A surface made mostly of leucine, isoleucine, methionine and aromatic side chains offers a binder plenty to bury, but little to fix its position. The hemerythrin-like domain-containing protein from Leotiomycetes posed this problem: a largely nonpolar stretch of helices, bordered by charged residues and a loop, had to be matched in both shape and polarity. All structures and binding effects described here were predictions from modelled interfaces, and none was measured.

The target sequence was: MMSTVTVAISKDHRELADYYKKILNAPDSETATCWQNQFTWALARHLVAEEFVLYPAFEILGERGRIIVNRGQFEHQGVKEKLKNFQSLEPGTAEFMPALQSLVDTLAACINEEEMADLPALDRALNSEESNRLERSFRRIKSLAPSRSHPVSPNTPLLETITWMLAAPFDQLADLFRKFPAKPSVQTKEVQY

The starting binder, a 63-residue minibinder with two helices, was: SEEDREIWRMAMQIMRNFRRNFVRLLRDHPELSRELRRDLRDIFDHALRRMLRETIDFLRRRQ

Its first helix lay along the target from Phe180 to Leu158, and its second ran back from the target's Arg140 to the loop at Phe180 and Pro181. Each step made two mutations in the working design, the best binder so far.

In the first step, binding after mutation of glutamate 3 to tyrosine and glutamate 35 to tryptophan was predicted to be far worse than that of the starting design. The glutamates had rested against the target's Phe180 and Arg140, respectively. The variant could not be placed reliably, so the cause remained open, although removing an acid beside an arginine may have contributed.

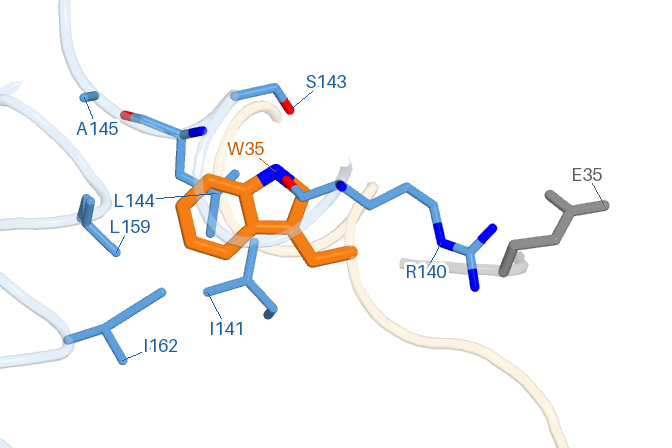
Glutamate 35 to tryptophan near the target's Arg140 and Leu144, overlaid on the earlier pose, with the old side chain gray, the new one orange and target residues blue. Dashes in these pictures mark polar contacts in a single prediction; only those that persist from model to model count as bonds in the text.

After asparagine 21 to aspartate and aspartate 39 to tyrosine, the binder was expected to show about the same affinity as the working design. Position 21 kept touching the target's Met165. Asp39 had formed a hydrogen bond to the target's Ser137 and a salt bridge to Arg140; in a shifted pose, the tyrosine instead met Val48, Phe52, Pro146 and His150. The binder's Glu35 and Leu36 lost their contacts. New aromatic packing apparently offset these losses, and the working design stood.

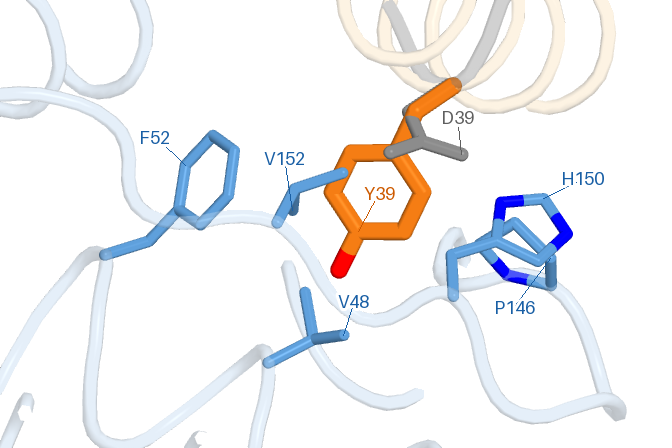
Aspartate 39 to tyrosine in the new pose, with the target's Val48, Phe52, Pro146 and His150.

For phenylalanine 18 to isoleucine with histidine 46 to methionine, the prediction was weaker binding. The phenyl ring had spanned the target's Met165, Leu166 and Pro169, whereas the shorter isoleucine reached only Pro169. Methionine merely grazed the target's Pro56, against which histidine had rested, and the binder's Asn21 lost Met165. Thinner packing on both helices was the likely cost.

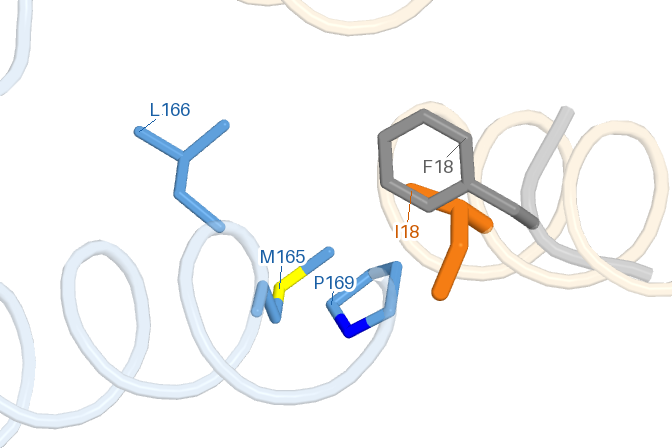
Phenylalanine 18 to isoleucine beside the target's Met165, Leu166 and Pro169.

Binding after methionine 51 to leucine and arginine 62 to glutamate was computed to be far poorer than that of the working design. Met51 had covered the target's Pro169, Phe170 and Leu173, while Arg62 had hydrogen-bonded to the backbone of Phe180 and Pro181. No dependable pose emerged. Glutamate cannot donate hydrogen bonds to backbone carbonyls as arginine can, which made the charge reversal a plausible cause.

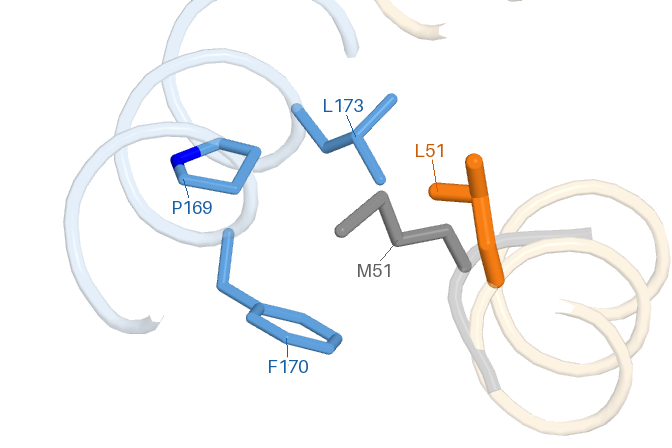
Methionine 51 to leucine, overlaid on the earlier pose, with the target's Pro169, Phe170 and Leu173.

With leucine 36 to serine and glutamate 54 to valine, predicted affinity stayed level with that of the working design, which was retained. Serine scarcely reached the target's Arg140 and Leu144, both touched by the leucine. Valine gave up the target's Phe170 and only brushed Leu173 and Phe177, and the binder's Ala47 also lost Phe170. The binder's Leu40, however, picked up Leu144, perhaps compensating for its smaller neighbor.

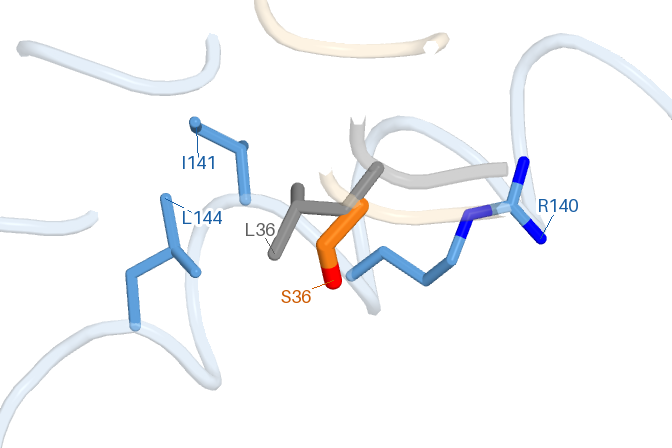
Leucine 36 to serine beside the target's Arg140, Ile141 and Leu144.

Leucine 36 to proline with leucine 40 to asparagine drew a forecast of much weaker binding, and the model found no convincing placement. These leucines, a helical turn apart, had covered the target's Arg140, Leu144 and Ile162. Since serine had been tolerated at position 36, the likelier problems were proline's disruption of the helix and a polar amide facing nonpolar Ile162.

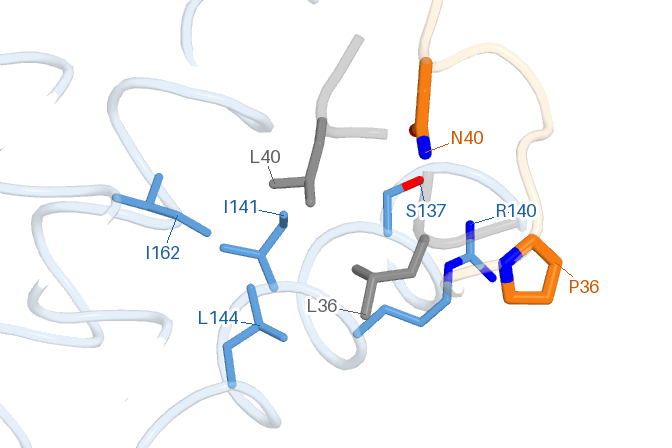
Leucine 36 to proline and leucine 40 to asparagine, overlaid on the earlier pose, with the target's Arg140, Leu144 and Ile162.

Binding after leucine 25 to valine and glutamate 31 to isoleucine was predicted to fall far below that of the working design. Leu25 had nestled among the target's Leu158, Ile162 and Met165, while Glu31, in the binder's loop, had hardly touched Asn155. The variant's pose was uncertain, but valine, being shorter and less suited to helices, may have left that patch underfilled.

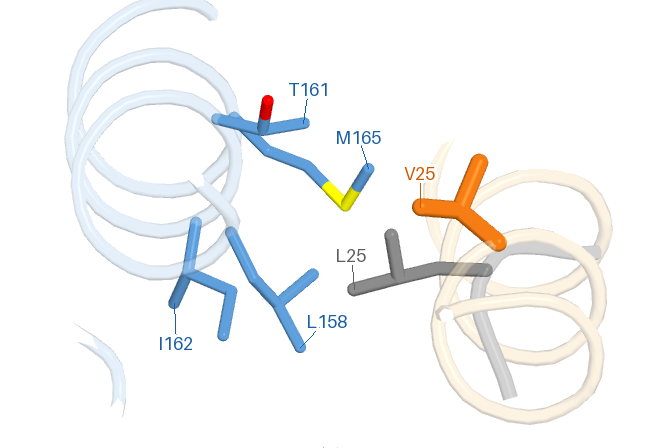
Leucine 25 to valine, overlaid on the earlier pose, with the target's Leu158, Ile162 and Met165.

After alanine 47 to histidine and phenylalanine 58 to histidine, the binder was expected to gain affinity, and it became the working design. His47 kept alanine's contact with the target's Phe170 and extended to Leu166. Phe58 had leaned on the target's Phe177 and Phe180; His58 lay against Phe177, Pro181 and Ala182 and hydrogen-bonded to the Phe180 backbone. A ring able to both pack and bond seemed suited to this loop, though neither mutation was tested alone. The binder's Ile7 and Arg62 also gained packing, while its Arg53 approached the like charge of the target's Arg66.

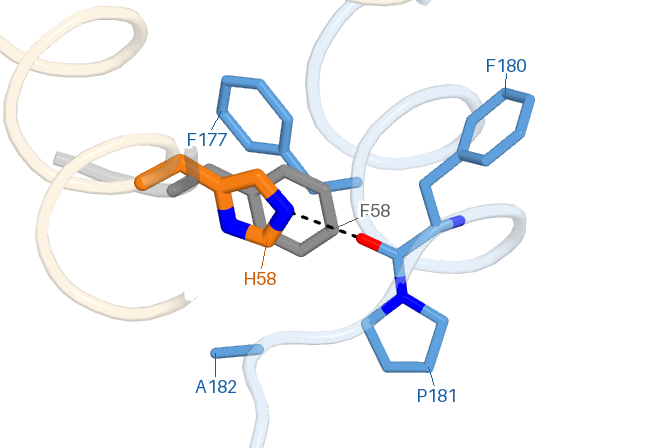
Phenylalanine 58 to histidine with the target's Phe177, Phe180, Pro181 and Ala182.

For leucine 36 to methionine with methionine 51 to asparagine, the computed verdict was far worse binding, without a trustworthy pose. The first mutation kept a nonpolar side chain by the target's Leu144. The second offered a short amide to the target's Pro169, Phe170 and Leu173, whose side chains could not replace its hydrogen bonds to water, making it the stronger suspect.

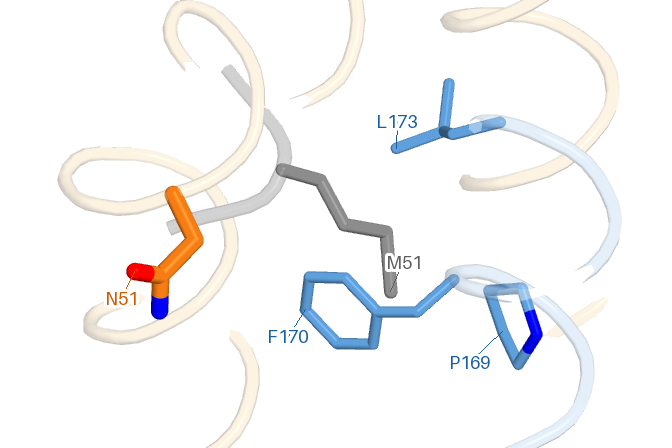
Methionine 51 to asparagine, overlaid on the earlier pose, with the target's Pro169, Phe170 and Leu173.

Binding after glutamate 35 to glutamine and glutamate 54 to leucine was modelled as worse than that of the working design. The new residues still touched the target's Arg140 and Phe170, respectively, but the binder's Leu32, Leu40 and Ile43 lost Leu158, Ile162 and Leu166. Neutralizing the charge near Arg140 may have mattered; the local contacts did not explain the wider loosening.

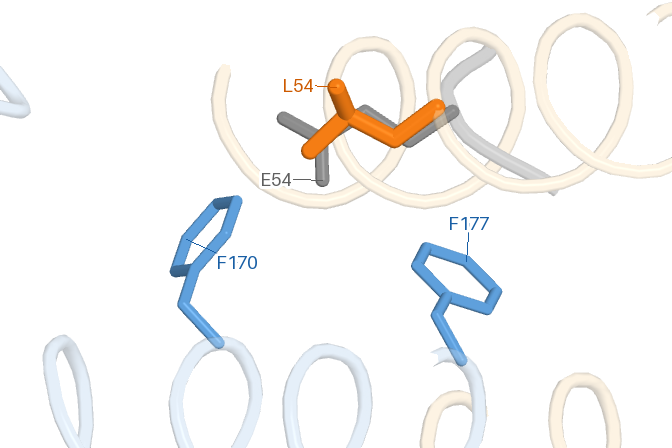
Glutamate 54 to leucine beside the target's Phe170 and Phe177.

After aspartate 39 to glutamate and arginine 61 to serine, the binder showed a large predicted loss of affinity and could not be positioned with confidence. Arg61 had only skimmed the target's Ala182 and Lys183. Glutamate preserved the charge at position 39, but its extra methylene may have spoiled the joint fit to the target's Ser137 and Arg140.

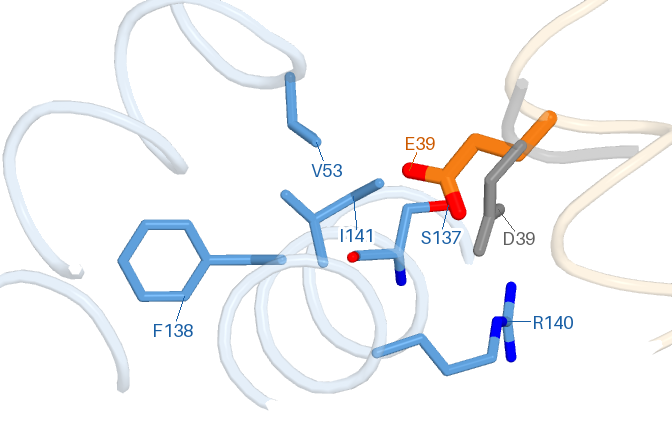
Aspartate 39 to glutamate, overlaid on the earlier pose, with the target's Ser137 and Arg140.

Aspartate 39 to tryptophan with histidine 47 to leucine was predicted to bind far less well. Leu47 kept the target's Leu166 and Phe170 and added Phe52, but tryptophan exchanged both polar bonds for contact with Leu144. The pose moved, separating the binder's Ile7, Leu25 and Glu35 from Leu176, Leu158 and Arg140. Unlike the earlier tyrosine, this ring seemingly found too little packing to repay the loss.

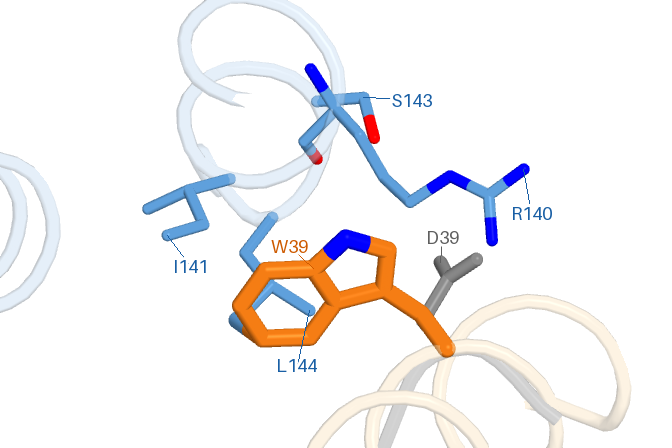
Aspartate 39 to tryptophan in the new pose, with the target's Arg140 and Leu144.

Binding after glutamate 6 to aspartate and histidine 58 to leucine was computed to be much worse than that of the working design, and no credible pose was obtained. Glu6 had been marginal to the target's Phe180. Leucine lacked both the flat ring shared by phenylalanine and histidine and the latter's ability to bond to the target's loop, probably the greater sacrifice.

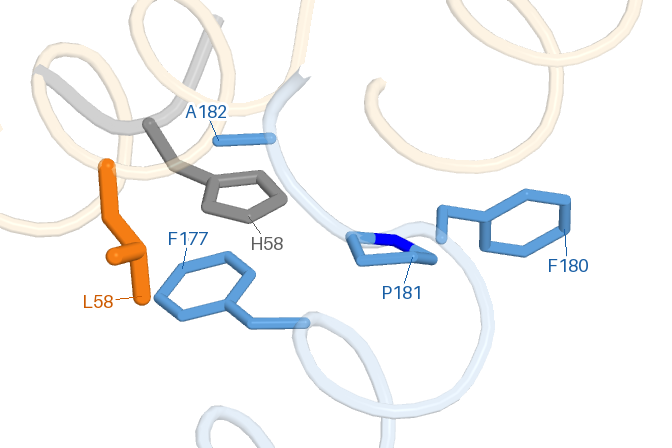
Histidine 58 to leucine, overlaid on the earlier pose, with the target's Phe177, Phe180 and Pro181.

With leucine 25 to phenylalanine and methionine 51 to leucine, the binder was expected to gain affinity, and both mutations were carried forward. Phe25 retained the target's Leu158, Ile162 and Met165 and added Thr161, although the binder's Asn21 and Leu32 lost their contacts. Leu51 held the target's Pro169 and Phe170 but not Leu173. Fuller coverage by the ring plausibly drove the gain. Leucine's acceptance here also pointed to arginine 62 to glutamate as the trouble in the fourth step.

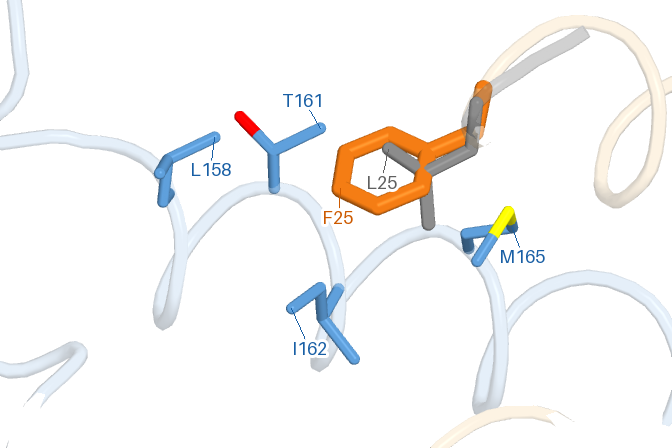
Leucine 25 to phenylalanine among the target's Leu158, Thr161, Ile162 and Met165.

For isoleucine 43 to glycine with histidine 46 to tyrosine, the prediction was better binding, and this variant became the working design. Glycine surrendered isoleucine's packing against the target's Phe52, Ile141 and Leu166, but the binder's Leu40 now reached Phe52 and Ile141, and its Asp39 reached Ile141. His46 had by then been touching the target's Pro56 and hydrogen-bonding to Glu59; tyrosine lost that bond but spread across Tyr55, Pro56, Glu59 and Val69. The binder's Glu54 left Phe170. Removing bulk may have let the helix settle closer while the larger ring widened the interface.

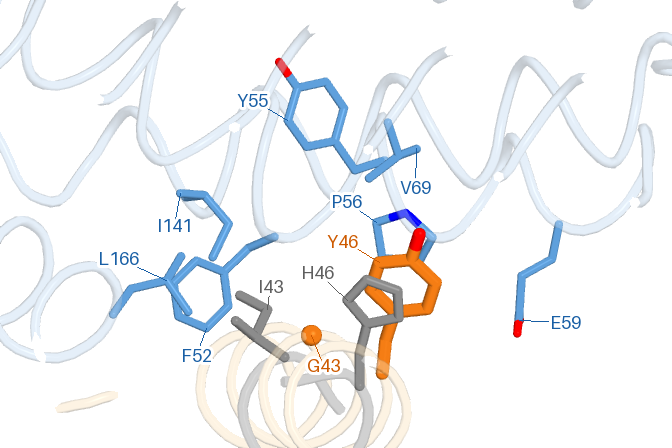
Histidine 46 to tyrosine and isoleucine 43 to glycine, with the target's Phe52, Tyr55, Pro56, Glu59 and Val69.

Binding after tyrosine 46 to asparagine and leucine 51 to methionine was predicted to be far worse than that of the working design, with the pose unresolved. Methionine had served against the target's Pro169 and Phe170 in earlier designs, so suspicion fell on asparagine, probably too small to cover the surface from Tyr55 to Val69.

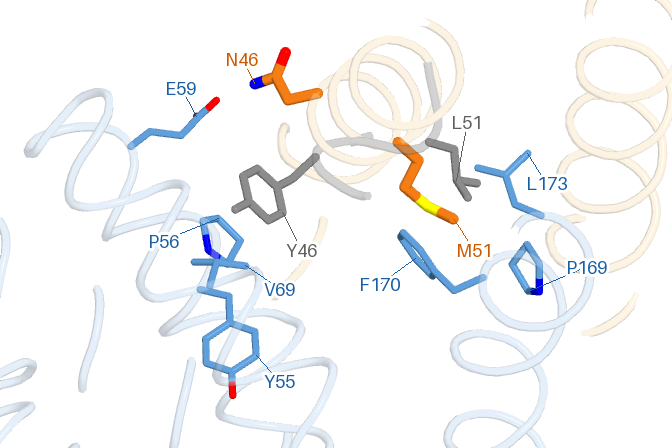
Tyrosine 46 to asparagine and leucine 51 to methionine, overlaid on the earlier pose, with the target's Tyr55, Pro56, Val69 and Phe170.

The best design therefore carried Phe25, Gly43, Tyr46, His47, Leu51 and His58. Its interface was modelled with confidence, and it was predicted to bind far better than the starting design.

Its sequence was: SEEDREIWRMAMQIMRNFRRNFVRFLRDHPELSRELRRDLRDGFDYHLRRLLRETIDHLRRRQ

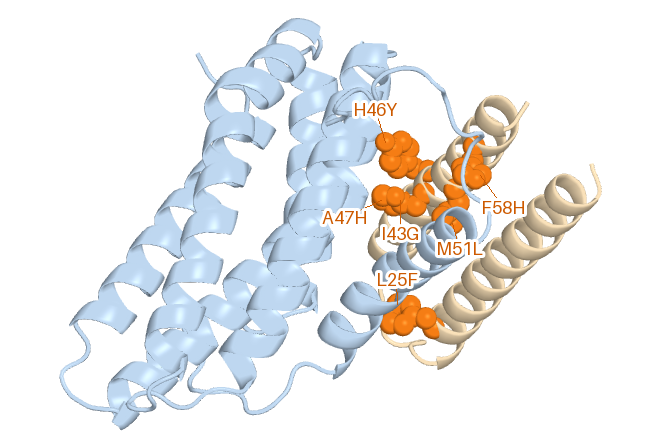
The final complex, with the target pale blue, the binder pale orange and side chains differing from the start as orange spheres.

The predictions favored broad nonpolar packing held in place by a few polar bonds. On the binder's first helix, that meant phenylalanines at position 18, against the target's Pro169, and at 25, over Leu158, Ile162 and Met165. On the second, it meant leucine at 40 against the target's Phe52 and Ile141, tyrosine at 46 over Tyr55 and Pro56 paired with glycine at 43, histidine at 47 against Leu166, and leucine or methionine at 51 against Pro169 and Phe170. At the ends, the preferred designs kept the binder's Glu35 and Asp39 by the target's Arg140, and its His58 and Arg62 bonded to the backbone around Phe180. Because mutations came in pairs, individual blame remained an inference, but the predictions argued against smaller side chains at 18, 25 and 46, asparagine at 40 or 51, proline at 36, glutamate or tryptophan at 39, leucine at 58 and a negative charge at 62.